# Mutating an antibody Fv against a rhodanese-like protein

The target was a rhodanese-like domain-containing protein from Bacillota: MNVKDSYYEITYKELLNLRDNKEYILIDIRPRYEYEKGHIQGALSVPQYELINSYNRLNKKKTYIFICQRGRNSRDVAITLMKYGYNTINLYKGMEAVDEYEEESN

The starting binder was an antibody Fv: VH: EVQLVESGGGLVQPGGSLRLSCAASGYDLSDDGAHWVRQAPGKGLEWVGYNNHYDGYTNYNEKFKGRFTISSDKSKNTAYLQMNSLRAEDTAVYYCSRLDILELRVYWGQGTLVTVSS VL: DIQMTQSPSSLSASVGDRVTITCRASQAIYYYLAWYQQKPGKAPKLLIYSADDLETGVPSRFSGSGSGTDFTLTISSLQPEDFATYYCQELYIPPYTFGQGTKVEIK

Modelled complex:
Amino acid sequence: MNVKDSYYEITYKELLNLRDNKEYILIDIRPRYEYEKGHIQGALSVPQYELINSYNRLNKKKTYIFICQRGRNSRDVAITLMKYGYNTINLYKGMEAVDEYEEESN
Amino acid sequence: EVQLVESGGGLVQPGGSLRLSCAASGYDLSDDGAHWVRQAPGKGLEWVGYNNHYDGYTNYNEKFKGRFTISSDKSKNTAYLQMNSLRAEDTAVYYCSRLDILELRVYWGQGTLVTVSS
Amino acid sequence: DIQMTQSPSSLSASVGDRVTITCRASQAIYYYLAWYQQKPGKAPKLLIYSADDLETGVPSRFSGSGSGTDFTLTISSLQPEDFATYYCQELYIPPYTFGQGTKVEIK
């Protein structure tokens, strides 16, 4: 886990150790049709604009791990919500990290 | 307070059509959308489908695909269930519900009865 | 599609009994599960969300447990108002399927 000015991000390998822990909520912020084509198991589908319109319903006692395709939009979301007092983490490289991990594991 | 009020139920003949309405208050349908759930007399709960008009996403229980269409009207904060080619087995109480995926909590309306009978 | 299997289909119990209802998913749903209570002629009422979180206003005698595929609803000391039908529902991936229900009857 990298810490930079209270911004946190993790690798996909680290995420795999956390997804069964209810204190960490995995949120895929891509469009729903992208989520349906394939997603990290255990992640819920909440597209970015829905999340931004509803962020005040997030639980400040939970930690949210955001996932997008390349890790860029989810980084911006994580930083923005962190500034509103939420516990947030970005998945480094987003869904691209899944492909890289699977190739390395073969 | 989240409230959901269904309306439009009634008696309809087999082969007929009916449109149900779900008026939402306490939240914006474009945020979470609305789900439809039904329950035949003396039977269990059955998920029908979902629509979120903000992004146009829909998902239907395959059992009803092609006969039921879920839509919404943002200006009225109201969801609709259009039911066509109705059959006797479609007789049920129809609920609309809000699934708040961020909190994983579900809110229910009181339901509206649809009776499909000659 | 994810199949939700509830057990038992019905049970008879006395006031004060400990009641346990189980729900099994055909594949992992992690903790994305809700429990409902339904009385005749009424809409379902949310009891437990996120597998083990108690909904506001629900008595503490209700509790949920489990994750992954196996989940349990427990009523620690059954009260007269608890005679009802109970349902689980997975909230992970559409279609959001329900268990078939468990009817809890007075003995």

The site ran from target K22 and I25, past the G42 loop, to a hydrophobic stretch (L44, V46, L51, L58) beside R57. The heavy chain (HC) covered that stretch and R57, while the light chain (LC) covered K22 and the loop. Numbering is sequential along each chain.

All binding outcomes here were computed from predicted structures, with nothing measured. Each variant was compared with its parent, the best design so far.

## HC Y54H and LC Y32D

HC Y54H with LC Y32D made predicted binding far worse. In the parent, HC Y54 rested on target Y49, and LC Y32 lay against G42 and L44, hydrogen-bonding to the G42 backbone. The variant could not be placed reliably, so its contacts are unknown. A short, charged aspartate probably suited the L44 surface poorly.

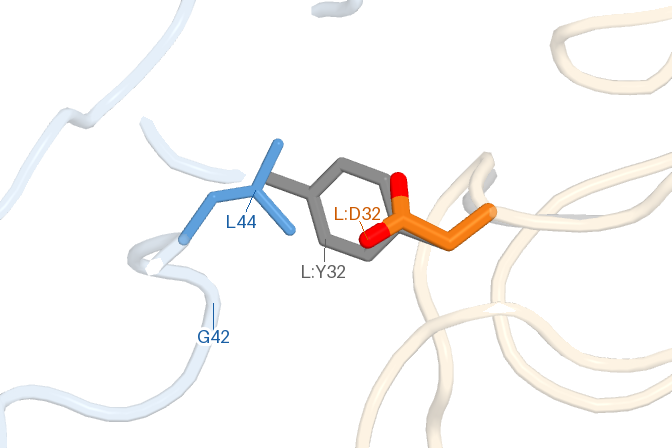
LC Y32D near target G42 and L44, overlaid on the parent's pose, with the old side chain gray, the new one orange and target residues blue. In every panel, a dashed line is a polar contact in that particular model; the description keeps to bonds found in a majority of the models.

## HC Y54L and HC L102F

For predicted binding, HC Y54L with HC L102F was beneficial. In CDR-H2, leucine kept the contact with target Y49 and added E50 and N53. In CDR-H3, phenylalanine kept V46, L51 and L58 and traded S54 for R57, perhaps filling the hydrophobic patch more fully. HC D31 gained hydrogen bonds to N53 and R57, while HC E103 left R57. This variant became the parent.

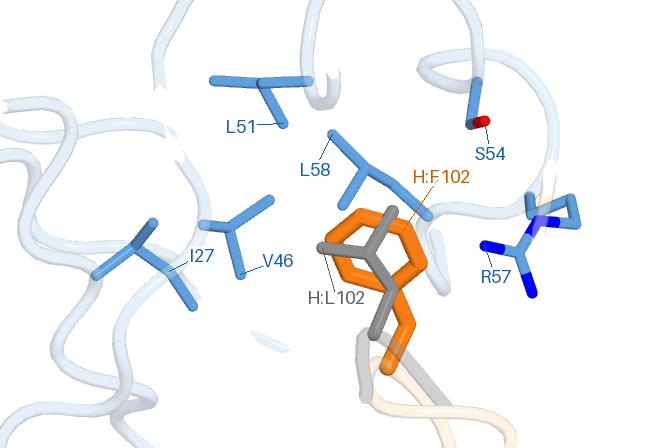
HC L102F among target V46, L51, S54, R57 and L58.

## HC D100P and LC D52S

HC D100P with LC D52S gave a far looser predicted binder. HC D100 had formed a salt bridge with target R57, and LC D52 with K22. Proline and serine only grazed those residues, suggesting that charge pairing mattered on at least one side.

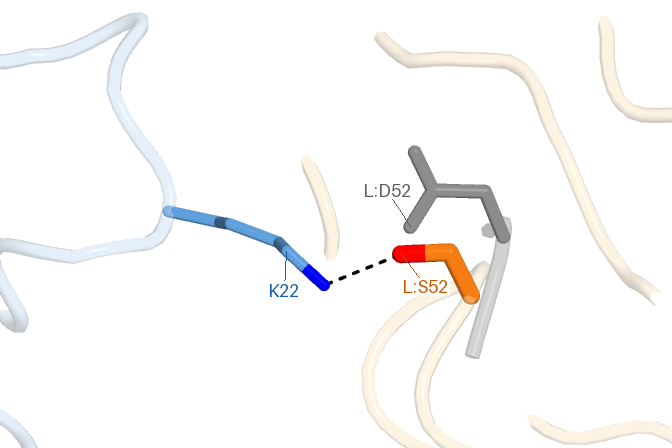
LC D52S beside target K22.

## HC L54Q and LC S50Y

HC L54Q with LC S50Y left predicted binding about the same. Glutamine gave up leucine's packing on target Y49, E50 and N53. In CDR-L2, tyrosine kept serine's backbone hydrogen bond to K22 and added packing against K22, I25 and K62. Gain and loss may have cancelled, and the parent stayed.

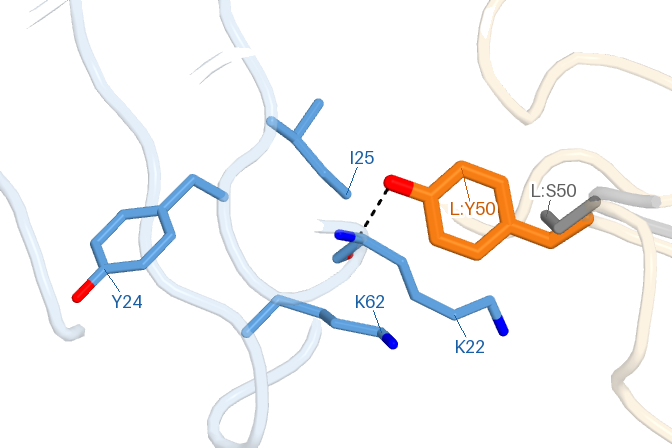
LC S50Y with target K22, Y24, I25 and K62.

## HC D32Y and LC Y31L

HC D32Y with LC Y31L was strongly detrimental in the prediction. The new HC tyrosine touched and hydrogen-bonded to target R57 but could not replace aspartate's salt bridge. In CDR-L1, leucine kept K22 but lost I25 and the hydrogen bond to the Y24 backbone. Either loss could have contributed.

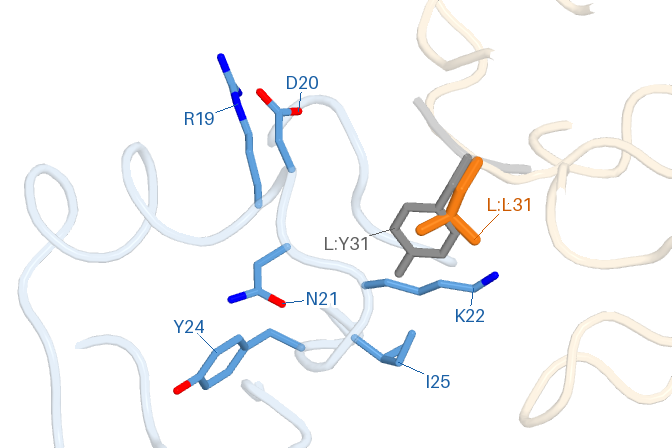
LC Y31L near target K22, Y24 and I25.

## LC D52I and LC Y92Q

LC D52I with LC Y92Q produced a much weaker modelled binder. Isoleucine still leaned on target K22, but without a salt bridge. In CDR-L3, glutamine stayed against G42 yet lost tyrosine's hydrogen bonds to H39, Q41 and the G42 backbone. Mere contact apparently did not replace those polar interactions.

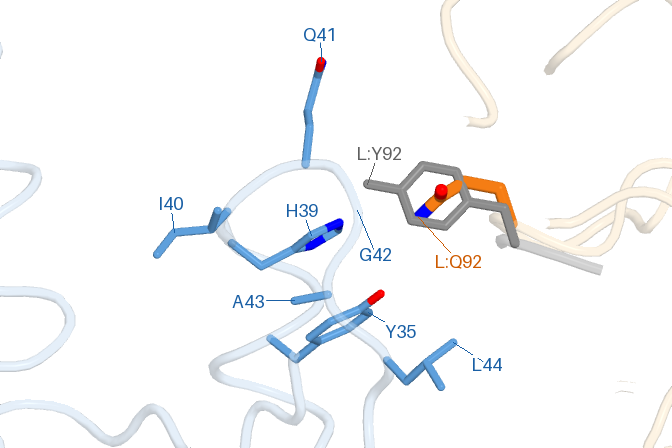
LC Y92Q beside target H39, Q41 and G42.

## LC D53E and LC Y92Q

LC D53E with LC Y92Q made predicted binding worse. Glutamate preserved the salt bridge to target K22, whereas glutamine only brushed Y35, Q41 and G42, making the lost tyrosine the likelier cause. The drop was smaller than in the previous variant, suggesting that D52I cost more than D53E.

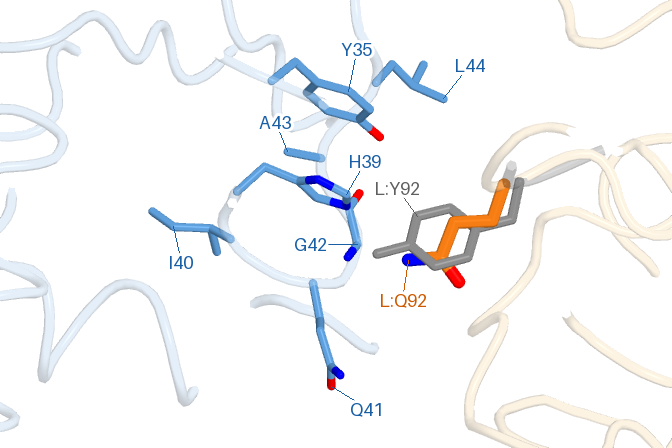
LC Y92Q with target Y35, H39, Q41 and G42.

## LC Y30F and LC Y31M

For predicted binding, LC Y30F with LC Y31M was roughly neutral. Phenylalanine kept target Q41 and G42 but lost R19. Methionine kept only K22, so the old tyrosine's contacts with I25 and the Y24 backbone seemed dispensable here. Neither mutation was kept.

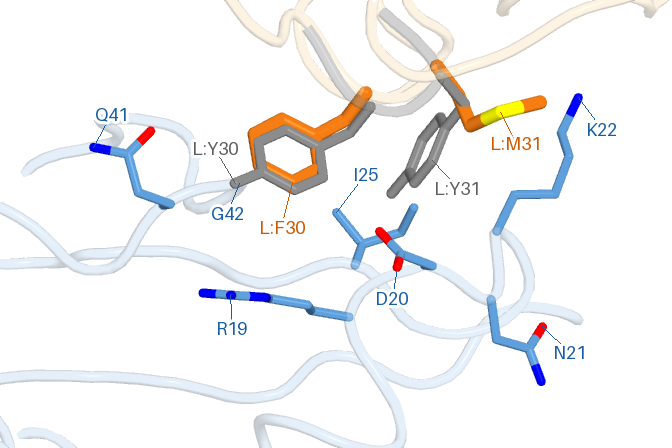
LC Y30F and LC Y31M near target R19, K22, I25, Q41 and G42.

## HC L99Y and LC Y31F

HC L99Y with LC Y31F gave a tighter predicted binder. HC position 99 made no lasting target contact before or after. Without the hydroxyl, LC F31 lost the bond to target Y24, but its ring spread over D20 and N21 as well as K22 and I25. HC F102 also gained a backbone hydrogen bond to Y64, and HC E103 reached N59. Broader packing may have helped, though an indirect effect of HC Y99 was equally possible. Both mutations passed into the new parent.

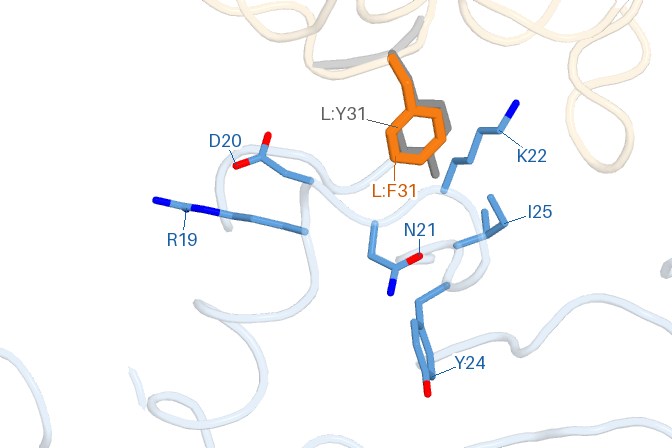
LC Y31F against target D20, N21, K22 and I25.

## HC D55L and HC F102V

HC D55L with HC F102V made modelled binding much worse. Leucine lay against target Y49 and E50 but lost aspartate's hydrogen bond to Y49. Valine held R57 and L58 while losing V46, L51 and the backbone bond to Y64. It was probably too short for the patch that leucine and phenylalanine had both spanned.

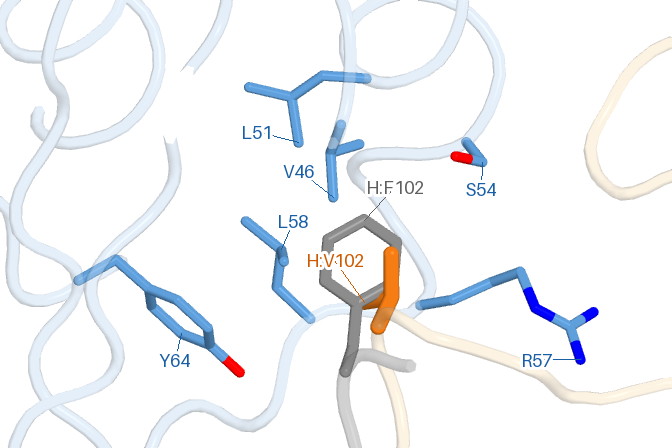
HC F102V among target V46, L51, R57, L58 and Y64.

## LC Y32H and LC D53W

LC Y32H with LC D53W was predicted to be highly detrimental. Histidine still touched target L44 but lost both packing and hydrogen bonding at G42. Tryptophan lay along K22 in place of the salt bridge. Their bulk apparently could not make up for the missing polar bonds.

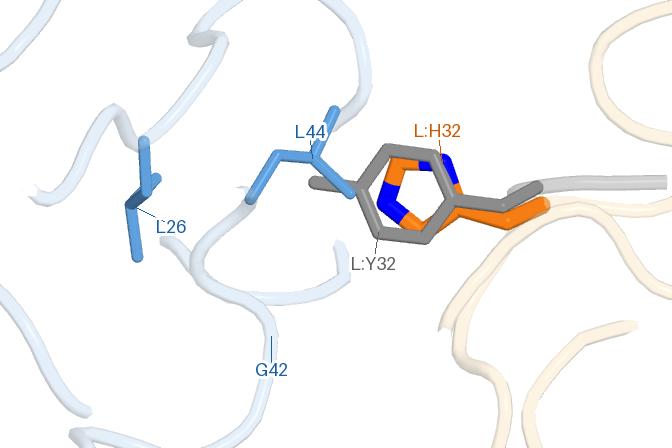
LC Y32H beside target G42 and L44.

## LC Y30E and LC F31K

LC Y30E with LC F31K yielded a far looser predicted binder. The parent's rings had covered target R19, Q41 and G42 (LC Y30), and D20, N21, K22 and I25 (LC F31). No trustworthy pose emerged, leaving the cause uncertain, but charged side chains would be costly to bury, and the lysine might have repelled K22.

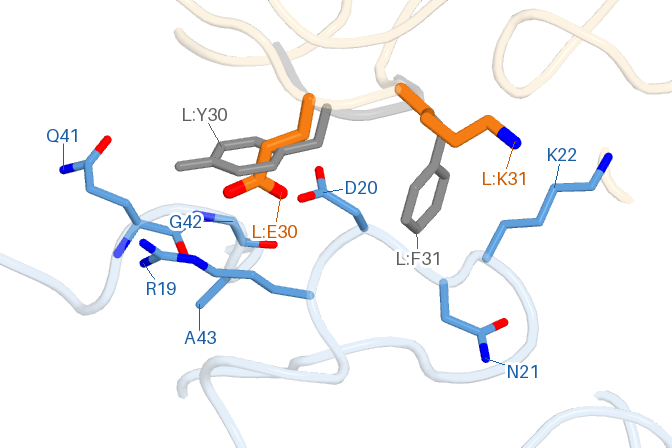
LC Y30E and LC F31K overlaid on the parent's pose, near target R19, D20, N21, K22, Q41 and G42.

## HC N52V and HC E103Q

HC N52V with HC E103Q made no real difference to predicted binding. Valine lost asparagine's hydrogen bond to target E50. Glutamine stayed against N59 but hydrogen-bonded to the R57 backbone instead. Neither the E50 bond nor the charge at HC 103 looked essential, and the parent was retained.

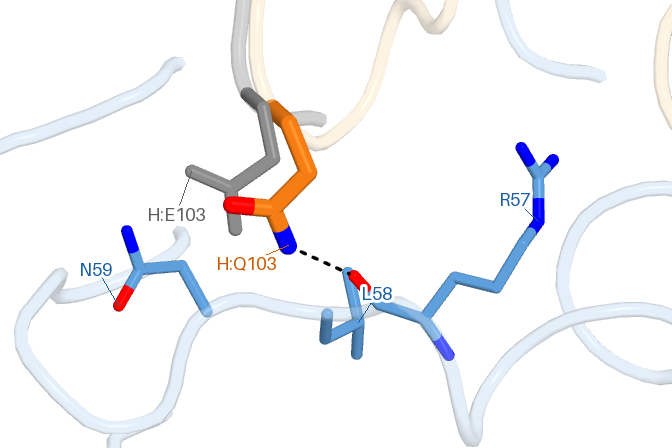
HC E103Q near target R57, L58 and N59.

## LC Y30L and LC Y92E

For predicted binding, LC Y30L with LC Y92E was detrimental. Leucine kept target Q41 but lost R19 and G42. Glutamate kept the hydrogen bond to the G42 backbone, yet lost the one to H39 and the packing on G42 and L44. Since glycine has no side chain, this loop may favor flat rings lying close against it.

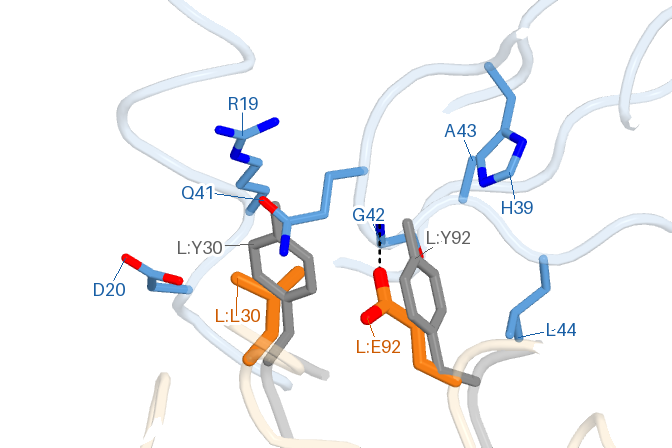
LC Y30L and LC Y92E around target R19, H39, Q41, G42 and L44.

## LC F31L and LC S50N

LC F31L with LC S50N gave a much weaker predicted binder. Leucine held only target K22, losing D20, N21 and I25, and LC Y30 slipped off R19. Asparagine, like serine, made only glancing contact. Lost packing was a plausible cause but an incomplete one, since methionine at LC 31 had been tolerated earlier with just K22.

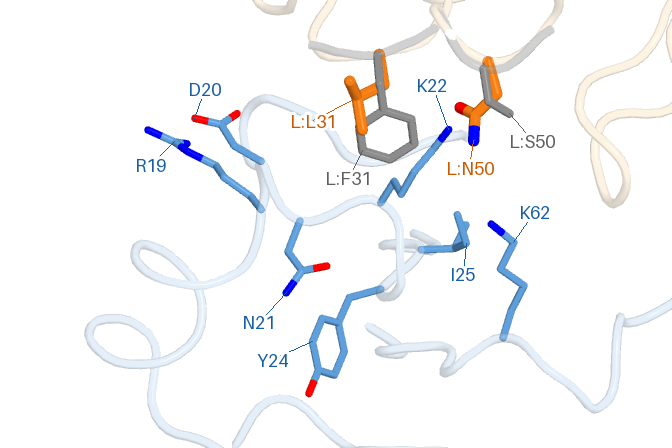
LC F31L and LC S50N near target D20, N21, K22, I25 and K62.

## The best design

The best design carried HC Y54L, HC L99Y, HC L102F and LC Y31F: VH: EVQLVESGGGLVQPGGSLRLSCAASGYDLSDDGAHWVRQAPGKGLEWVGYNNHLDGYTNYNEKFKGRFTISSDKSKNTAYLQMNSLRAEDTAVYYCSRYDIFELRVYWGQGTLVTVSS VL: DIQMTQSPSSLSASVGDRVTITCRASQAIYFYLAWYQQKPGKAPKLLIYSADDLETGVPSRFSGSGSGTDFTLTISSLQPEDFATYYCQELYIPPYTFGQGTKVEIK

It was predicted to bind far better than the starting Fv, with a confidently modelled interface.

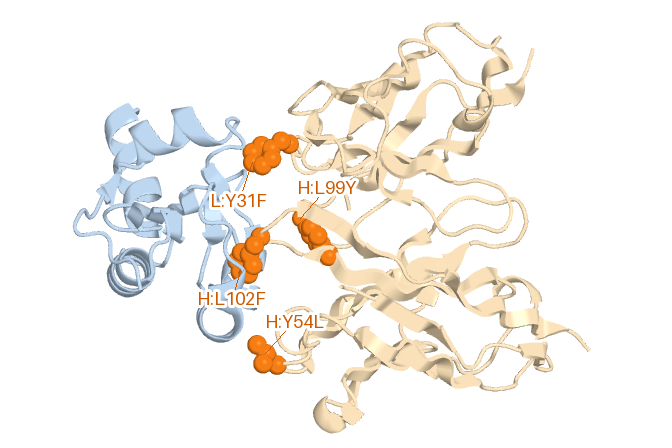
The final complex, with the target pale blue, the binder pale orange and side chains that differ from the start as orange spheres.

## What this target wants

Mutations came in pairs, so single-position preferences remain inferences. The predictions favored a large hydrophobic side chain at HC 102, spanning target V46, L51 and L58, with leucine at HC 54 against Y49. They also favored acids facing the basic residues: HC D32 and D100 at R57, and LC D52 and D53 at K22.

Around target G42, they favored tyrosines at LC 32 and 92, which both pack and hydrogen-bond, and an aromatic ring at LC 30. The best design had phenylalanine at LC 31, lying across D20, N21, K22 and I25. HC 52 and 103 appeared more forgiving.

The predictions argued against removing those salt bridges, shrinking HC 102 to valine, placing leucine at LC 31, or swapping these LC rings for charged side chains.